Scientist: The target is ribonuclease P protein component 1 from Acidiplasma: MINNDIYLQEFIGNYIEVISSSNNNNIGLHGYVVDETKNTLIIDHSGKQKVVPKAYSKFRIWISGNPYDLEGSLIIMKPEDRTKEKKKIFKKLRRND

The starting antibody Fv, numbered sequentially along its heavy (HC) and light (LC) chains, is: VH: QVQLQESGPGLVKPSETLSLTCTVSGGSMRGQSWSWIRQPPGKGLEWIGYITHSGRAYYNPSLKSRVTISVDTAKNQFSLNLNSVTAADTAVYYCARANVIINLWTGELDPNDVWGQGTPVTVSS VL: DIVMTQSPLSLPVTPGEPASMSCRSSQSLLDRFGDLDLDWYLQKPGQSPQLLIYLASNRASGVSDRFSGSGSGTNFTLKISRVEAEDVGVYYCMQSITIPYTFGPGTKVDIK

A model of the two together, with the target as the first chain:
């Protein structure tokens, strides 16, 4: 899977880790994604549900055993709308290289 | 309001499989952990395991070789199978949403606890 | 496995008076986020357990402010400021820091 295609994938059921955050306490939070809203990921961490903001965060998600890094600011949208926002996401990624 | 109801046989013969189903009504199973807990007569509580909506299950190591928890999202149900039962498995079995939602964005804590009424299961010849 | 112990195992009480019970864990329940992963449940006669206190000190929705929880590390206390007849039952502590989750043996609260 090419890194940019990760932004179009289903996150629920996949292992994720917070690798960067404006709130240092959130860094290292890990577990399985159990839900997603416009502004948040909900992560099962040892049976507790942690609602984690997408904004100001960077995540590492494992899909089919492969790690991919996600910029939280690029996914502030409902999961069903991410295909509609493909051009916006890819434009931001190109500007950051 | 979310409600949970256990169903299944109350009597199981030794060496057979105990099968229970928990039906979730009044809400979605999404974003939650769905647990089985048991209580032998006159004794305390034992956590069996939990499952999430995506089908990932976690088990008490003491039962792991004999237990399977599964989810049927179309029916809004999750189930317990316990193989090779003995008299020691006689208990009241509870299904529960026994977790806390911790919102790291807002700082809010949501005690998301709901239990079924429990279903007694006797293992006897 | 984390072993949970409770004392006393039997607690006779008089309505209107305070009551206190303790729970001890074999390992610290302080998680990396600064939360104490200790919950208290009440099981009234003939009923399912119901959550009273979560994360050591937070009252669950609808729980009377007569109940308070406190503790640190491995030692936890549940207090009832004024016991009422409906408080009768078995109080369980449970740790949720690591799988398998484990319960204490319970404190049985009865009216004298």
């Amino acid at each position: 899977m090419i890194n940019n295609d990760i932004y179009l994938q289903e996150f629920i059921g996949n292992y994720i880790e917070v690798i960067s955050s404006s709130n240092n306490n959130n860094i290292g939070l890990h577990g399985y994604v159990v839900d997603e809203t416009k502004n948040t990921l909900i992560i099962d961490h040892s049976g507790k549900q942690k609602v984690v903001p997408k904004a100001y965060s960077k995540f590492r998600i494992w899909i089919s055993g492969n790690p991919y890094d996600l910029e939280g600011s690029l996914i502030i949208m409902k999961p069903e709308d991410r295909t509609k926002e493909k051009k916006k996401i890819f434009k931001k990624l190109r500007r950051n290289d | 309001q979310v409600q949970l109801q256990e169903s299944g046989p109350g009597l199981v013969k030794p060496s057979e499989t105990l099968s229970l189903t928990c039906t979730v009504s009044g809400g979605s199973m999404r974003g939650q952990s769905w647990s089985w807990i048991r209580q032998p007569p006159g004794k305390g509580l034992e956590w069996i395991g939990y499952i999430t909506h995506s089908g990932r299950a976690y088990y008490n190591p003491s039962l792991k070789s004999r237990v399977t928890i599964s989810v049927d999202t179309a029916k809004n149900q999750f189930s317990l199978n316990l193989n090779s039962v003995t008299a020691a498995d006689t208990a009241v079995y509870y299904c529960a949403r026994a977790n806390v939602i911790i919102n790291l964005w807002t700082g809010e804590l949501d005690p998301n606890d709901v239990w079924g009424q429990g279903t007694p299961v006797t293992v006897s010849s | 496995d984390i072993v949970m112990t409770q004392s006393p195992l039997s607690l006779p009480v008089t309505p209107g008076e305070p009551a206190s019970m303790s729970c001890r864990s074999s390992q610290s329940l302080l998680d990396r986020f600064g939360d104490l992963d200790l919950d208290w449940y009440l099981q009234k006669p003939g009923q399912s357990p119901q959550l009273l206190i979560y994360l050591a000190s937070n009252r669950a929705s609808g729980v009377s402010d007569r109940f308070s929880g406190s503790g640190s590390g491995t030692n936890f206390t549940l207090k009832i400021s004024r016991v009422e007849a409906e408080d009768v039952g078995v109080y369980y502590c449970m740790q949720s820091i690591t799988i398998p989750y484990t319960f204490g043996p319970g404190t049985k609260v009865d009216i004298k």

The structures and binding effects here are model predictions, so experiments might show something different.

The first step is HC R56N + LC D37N. The arginine touches and hydrogen-bonds to target Y32, and the aspartate forms a salt bridge with target K48. Would the pair likely compromise the binder's hold?

Colleague: Unlikely; the hold is predicted to tighten, and both replacements are carried forward. HC N56 still touches target Y32, now joined by HC Y58, and LC N37 hydrogen-bonds to target K48. Compact, neutral amides seem to suffice, though neither can be credited alone.

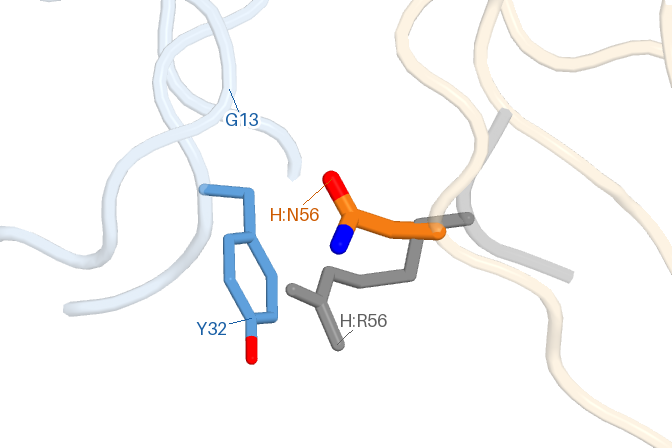
HC R56N near target G13 and Y32, with the old side chain gray, the new one orange and target residues blue. Dashes in these pictures mark polar contacts in a single prediction; the text counts only contacts that most of the models share.

Scientist: HC R30 forms a salt bridge with target D35, while HC I102 lies against target K48 and K50 and pairs its backbone with Q49 and V51. Does HC R30H + HC I102S bind less or more avidly than the best design so far?

Colleague: Far less avidly, by prediction. No reliable binding arrangement emerges, perhaps because a positive charge and a hydrophobic contact disappear together.

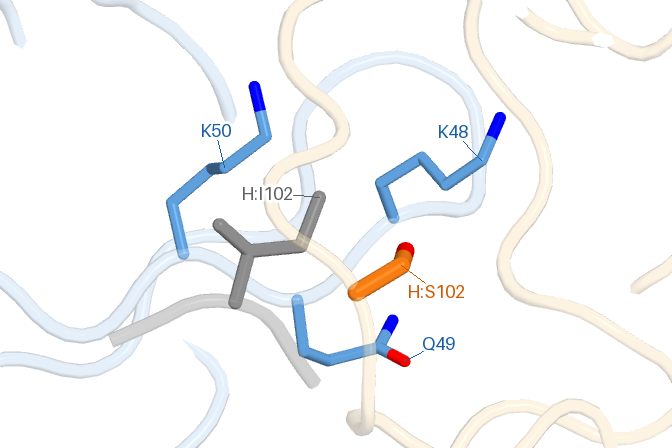
HC I102S overlaid on the earlier pose, beside target K48, Q49 and K50.

Scientist: HC G31 shares a backbone hydrogen bond with target V34. Does HC G31R do anything to binding at all?

Colleague: Yes, it weakens predicted binding. The arginine gains a salt bridge with target D35, but the backbone bond goes and HC R30 no longer rests against that aspartate. It probably crowds its neighbour.

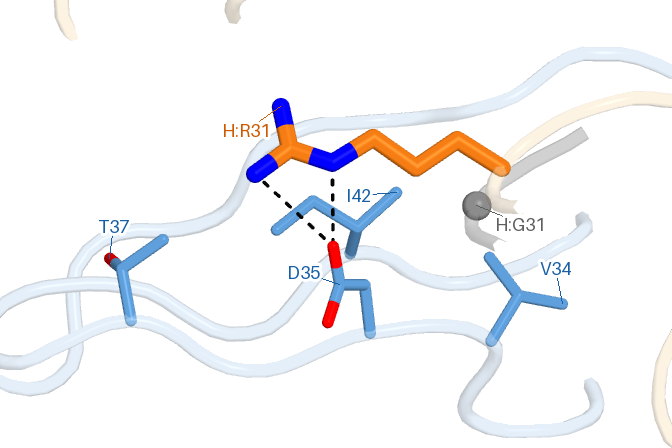
HC G31R near target V34 and D35.

Scientist: HC W105 covers target N39, T40 and P53, and LC S96 hydrogen-bonds to target K48. How does HC W105T + LC S96E alter recognition?

Colleague: Predicted recognition worsens greatly, leaving the complex uncertain. Threonine presumably cannot cover the ring's footprint, and glutamate may be too long despite its complementary charge.

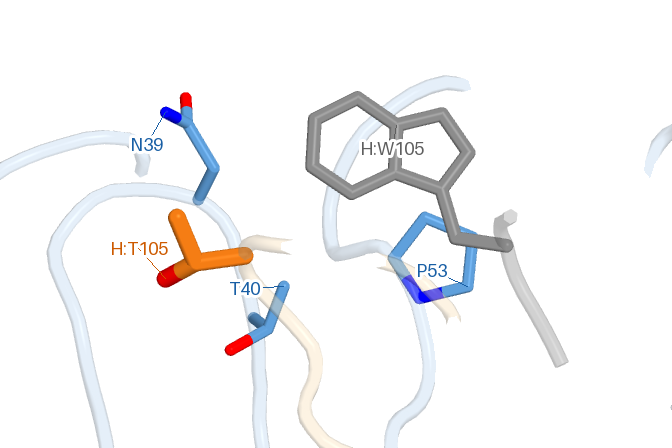
HC W105T overlaid on the earlier pose, beside target N39, T40 and P53.

Scientist: HC G31F + LC S96E changes the glycine bonded to target V34 and the serine bonded to target K48. Does it reduce affinity?

Colleague: Yes, predicted affinity drops sharply, and the binder cannot be placed reliably. Both small residues may occupy spaces too tight for these replacements.

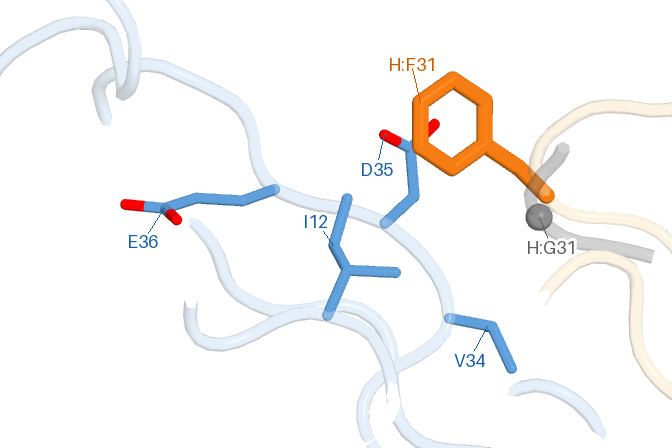
HC G31F overlaid on the earlier pose, near target V34 and D35.

Scientist: HC R30Y alone replaces the arginine paired with target D35. Does it undermine what the best design so far does well?

Colleague: Yes, severely, in the prediction. There is no dependable structure to inspect, but tyrosine cannot form the salt bridge, which suggests that the charge matters.

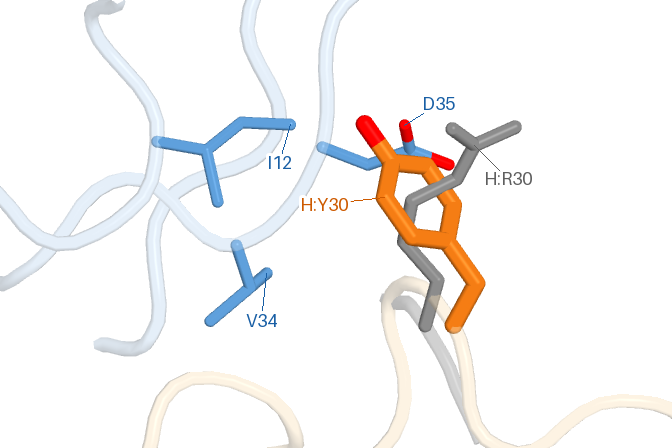
HC R30Y overlaid on the earlier pose, near target I12, V34 and D35.

Scientist: HC N56 touches target Y32, and LC N37 hydrogen-bonds to target K48. Would HC N56G + LC N37Y likely compromise the hold?

Colleague: Yes, the modelled hold is much looser. Glycine makes no steady contact, and tyrosine merely leans on target K48. HC V100 also loses its backbone bond to target Q49. A new salt bridge between LC D31 and target K50 apparently cannot compensate.

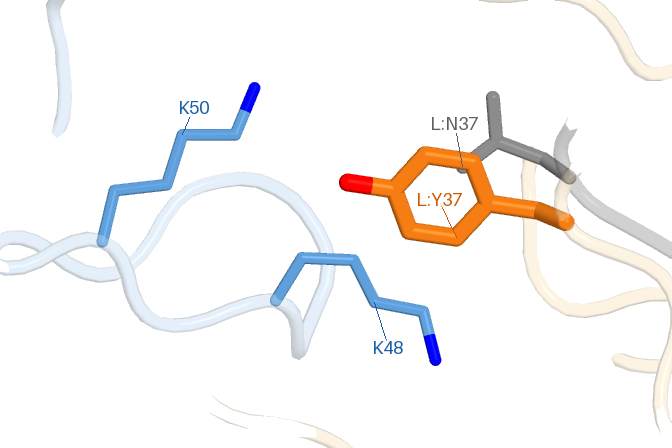
LC N37Y beside target K48 and K50.

Scientist: LC N37Q lengthens the amide bonded to target K48. Does this variant bind less or more avidly?

Colleague: Less avidly, as computed. Glutamine touches the lysine without the hydrogen bond, and LC S96 loses its backbone bond there, although LC D39 gains a salt bridge. The extra carbon probably misplaces the amide.

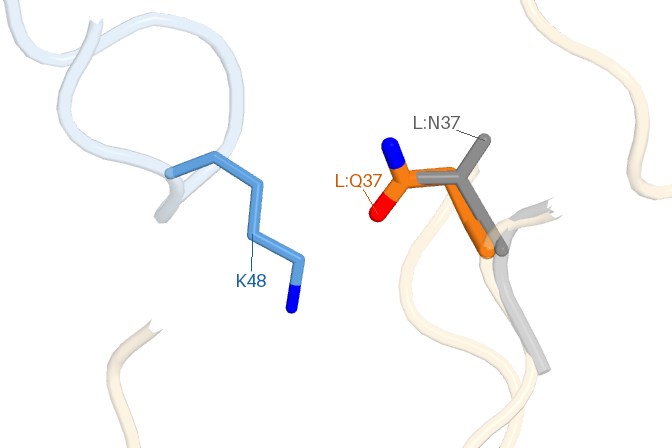
LC N37Q beside target K48.

Scientist: HC Y50 lies against target D44, S46 and G47, hydrogen-bonding to D44 and the G47 backbone, while HC Y58 touches target Y32. Does HC Y50D + HC Y58R do anything to binding?

Colleague: Yes, it greatly weakens predicted binding, and no trustworthy complex results. Two aromatic contacts are given up, and the new aspartate may repel target D44.

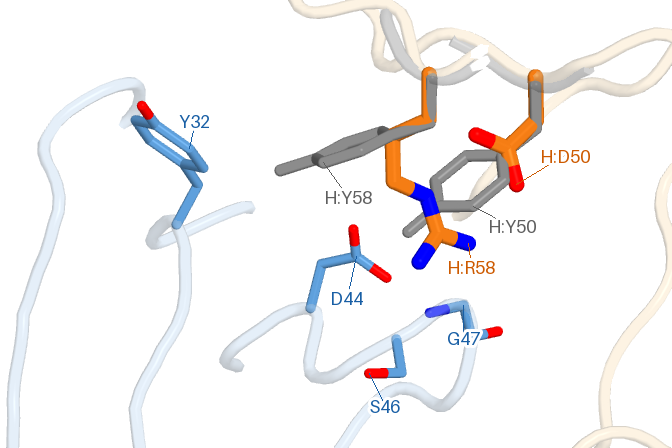
HC Y50D + HC Y58R overlaid on the earlier pose, near target Y32, D44, S46 and G47.

Scientist: HC S33 hydrogen-bonds to target D44 and Q49. How does HC S33L alter recognition?

Colleague: Predicted recognition improves, and the replacement is carried forward. Leucine nestles against target D44, G47 and Q49. Filling this space seems worth more than serine's hydrogen bonds, even among polar neighbours.

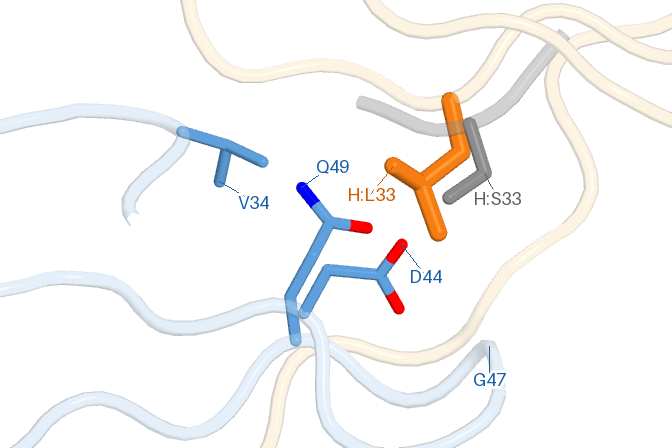
HC S33L among target V34, D44, G47 and Q49.

Scientist: LC I99 only grazes target S46. Does LC I99R reduce affinity?

Colleague: No, predicted affinity stays about the same, so the best design so far keeps isoleucine. Arginine forms a salt bridge with target D44 and rests on S46. The contacts don't explain why this brings no gain.

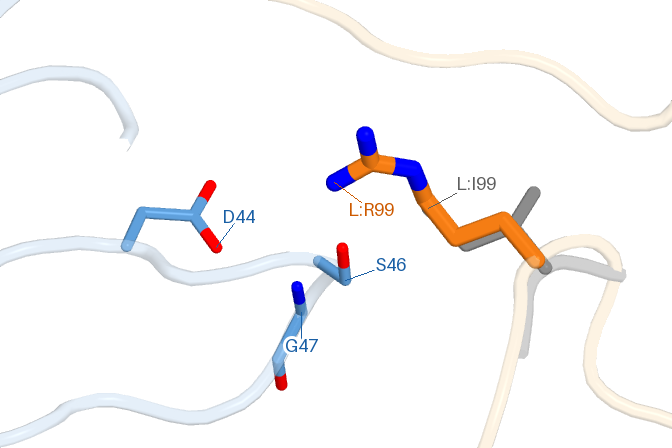
LC I99R near target D44, S46 and G47.

Scientist: HC R30 pairs with target D35, the HC G31 backbone bonds to target V34 and Q49, and LC L55 brushes target K48. Does HC R30Q + HC G31S + LC L55T undermine the best design so far?

Colleague: Yes, predicted binding suffers badly, and the binder's placement is unclear. Losing the charge at HC 30 is again a plausible cause, though the other replacements may contribute.

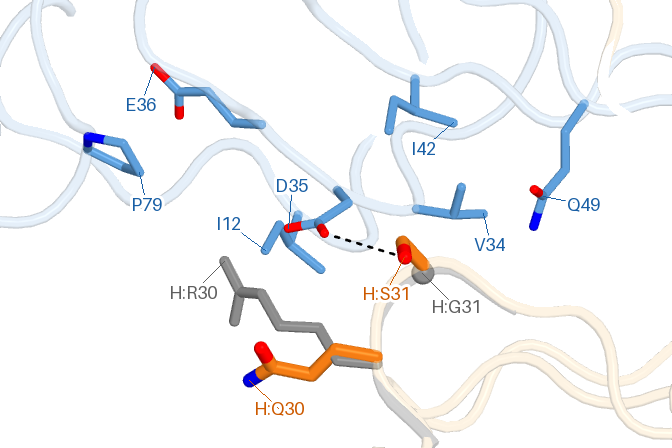
HC R30Q + HC G31S near target V34, D35 and Q49.

Scientist: HC S54 skims target I12 and G13, LC F33 rests on target L29, and LC N37 bonds to target K48. Would HC S54V + LC F33W + LC N37Y likely compromise the hold?

Colleague: Yes, the hold is expected to loosen. Valine meets target G13, tryptophan spreads over target N25, L29 and K50 and bonds to N26, and tyrosine bonds to target K50. Yet target K48 loses its hydrogen bonds with LC 37 and LC S96, which may outweigh these gains and its new bond to the LC I97 backbone.

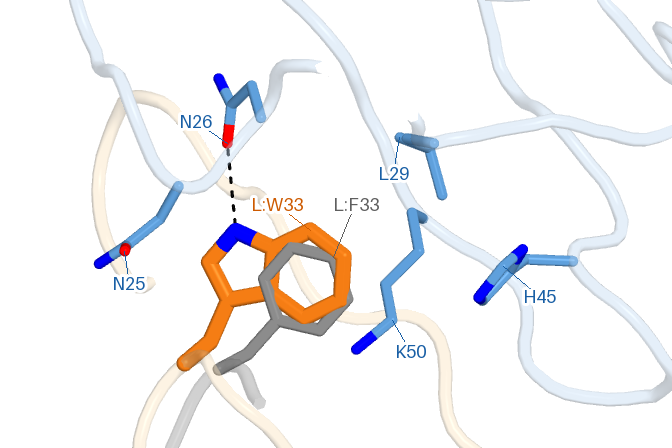
LC F33W beside target N25, N26, L29 and K50.

Scientist: HC G31H + LC S96N alters the glycine bonded to target V34 and Q49 and the serine bonded to target K48. Does it bind less or more avidly?

Colleague: Far less avidly, as modelled. Asparagine keeps the bond to target K48. Histidine bonds to target D35, but its backbone bond to V34 goes, and HC R30 stops resting against that aspartate. As with HC G31R, crowding seems likely.

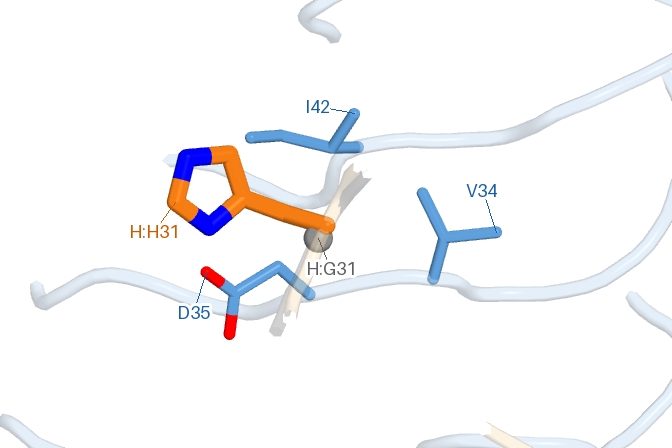
HC G31H near target V34, D35 and I42.

Scientist: HC N99 hydrogen-bonds to the backbone of target G47, and LC R32 to that of target N25 and I27. Does HC N99Y + LC R32L affect binding at all?

Colleague: Yes, computed binding is much weaker, with no settled arrangement. Leucine cannot supply arginine's hydrogen bonds, and tyrosine may be too bulky beside target G47.

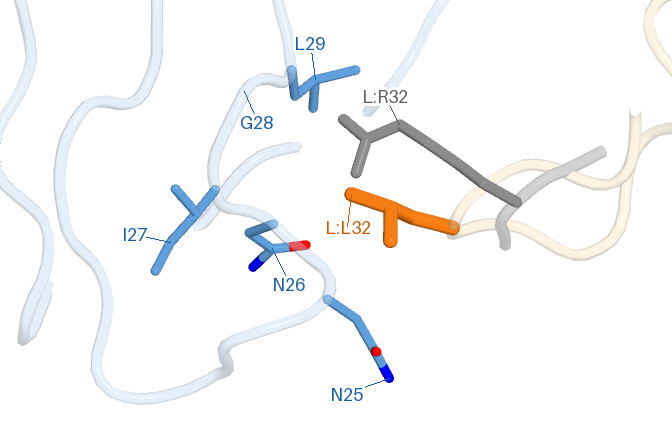
LC R32L near target N25, I27 and G28.

Scientist: HC Y50 bonds to target D44 and G47, and LC R32 to target N25 and I27. How does HC Y50R + LC R32Q alter recognition?

Colleague: Predicted recognition is far worse, and the contacts are too uncertain to read. Even a charge complementary to target D44 may not replace the ring's fit, and glutamine may lack arginine's reach.

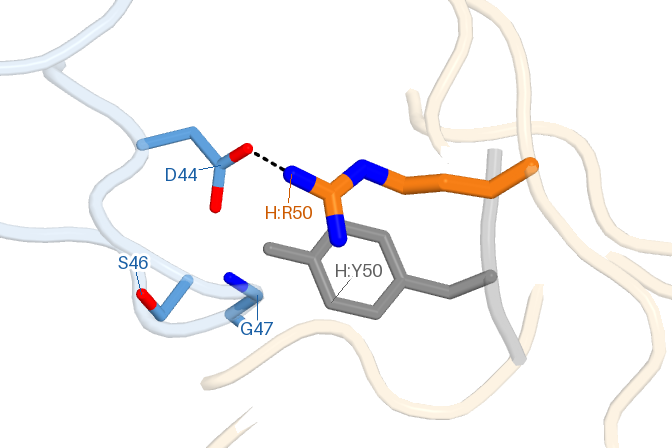
HC Y50R beside target D44, S46 and G47.

Scientist: HC Y58 touches target Y32, HC I102 runs along target Q49 to V51, and LC D39 just reaches target K48. Does HC Y58V + HC I102L + LC D39S reduce affinity?

Colleague: Yes, predicted affinity falls steeply, without a credible complex. Isoleucine's branching near the backbone may favor strand pairing, but the three effects cannot be separated.

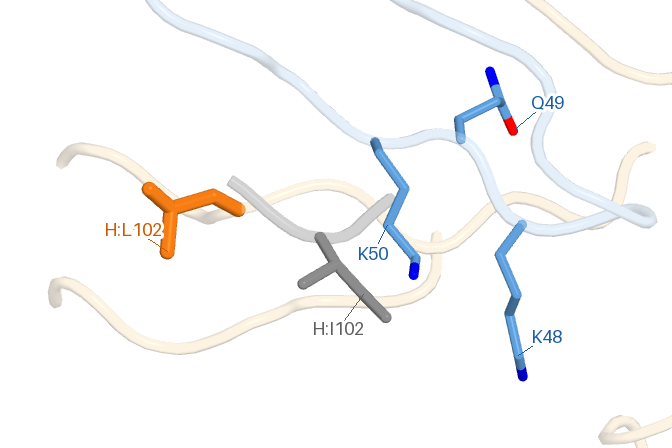
HC I102L overlaid on the earlier pose, beside target K48, Q49 and K50.

Scientist: LC S96 bonds to target K48, LC I99 grazes target S46, and LC Y101 bonds to the backbone of target S46 and G47. Does LC S96T + LC I99R + LC Y101H undermine the best design so far?

Colleague: No, it is predicted to build on it, and all three are kept. Threonine retains the bond to target K48 and adds packing. Arginine forms a salt bridge with target D44 and lies over S46 and G47, while histidine keeps the S46 bond. Since LC I99R alone is neutral, the gain probably needs at least one of its neighbours, perhaps through a closer fit around this target loop.

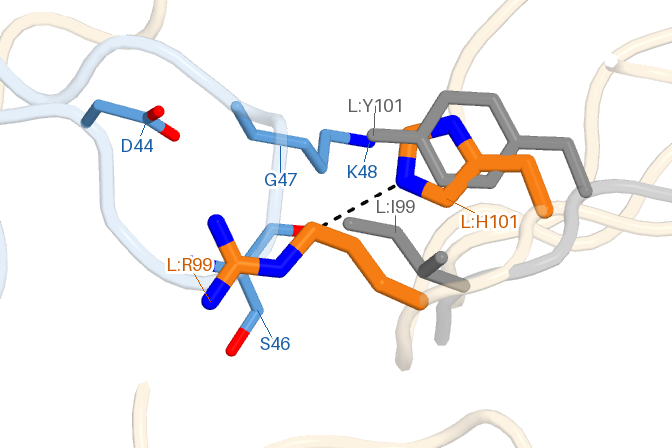
LC I99R + LC Y101H near target D44, S46, G47 and K48.

Scientist: Which design is best overall?

Colleague: The one carrying HC S33L + HC R56N + LC D37N + LC S96T + LC I99R + LC Y101H. It is predicted to bind far better than the start, with a confidently modelled interface: VH: QVQLQESGPGLVKPSETLSLTCTVSGGSMRGQLWSWIRQPPGKGLEWIGYITHSGNAYYNPSLKSRVTISVDTAKNQFSLNLNSVTAADTAVYYCARANVIINLWTGELDPNDVWGQGTPVTVSS VL: DIVMTQSPLSLPVTPGEPASMSCRSSQSLLDRFGDLNLDWYLQKPGQSPQLLIYLASNRASGVSDRFSGSGSGTNFTLKISRVEAEDVGVYYCMQTITRPHTFGPGTKVDIK

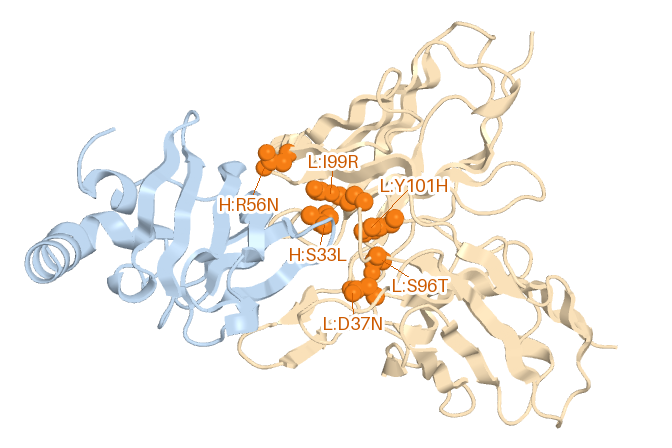
The final complex, with the target pale blue, the binder pale orange and side chains that differ from the start as orange spheres.

Scientist: What does this target want from a binder?

Colleague: The predictions favor a close fit around target D44 to V51. HC I102 and L104 pair their backbones with the target strand, and the large ring of HC W105 covers target N39, T40 and P53. Around target D44 and G47, they favor leucine at HC 33, tyrosine at HC 50, and arginine at LC 99 together with LC H101 and T96. Target K48 seems to suit short, neutral hydrogen-bonding partners, LC N37 and T96. At the edges, the favored designs keep HC R30 paired with target D35, HC N56 against target Y32, and LC R32 bonded to the target backbone near N25.

They disfavor bulk at HC 31, loss of the charge at HC 30, and longer side chains at LC 37 or LC 96, though the evidence for LC 96 comes only from combined replacements. An added salt bridge alone is no assurance of better predicted binding.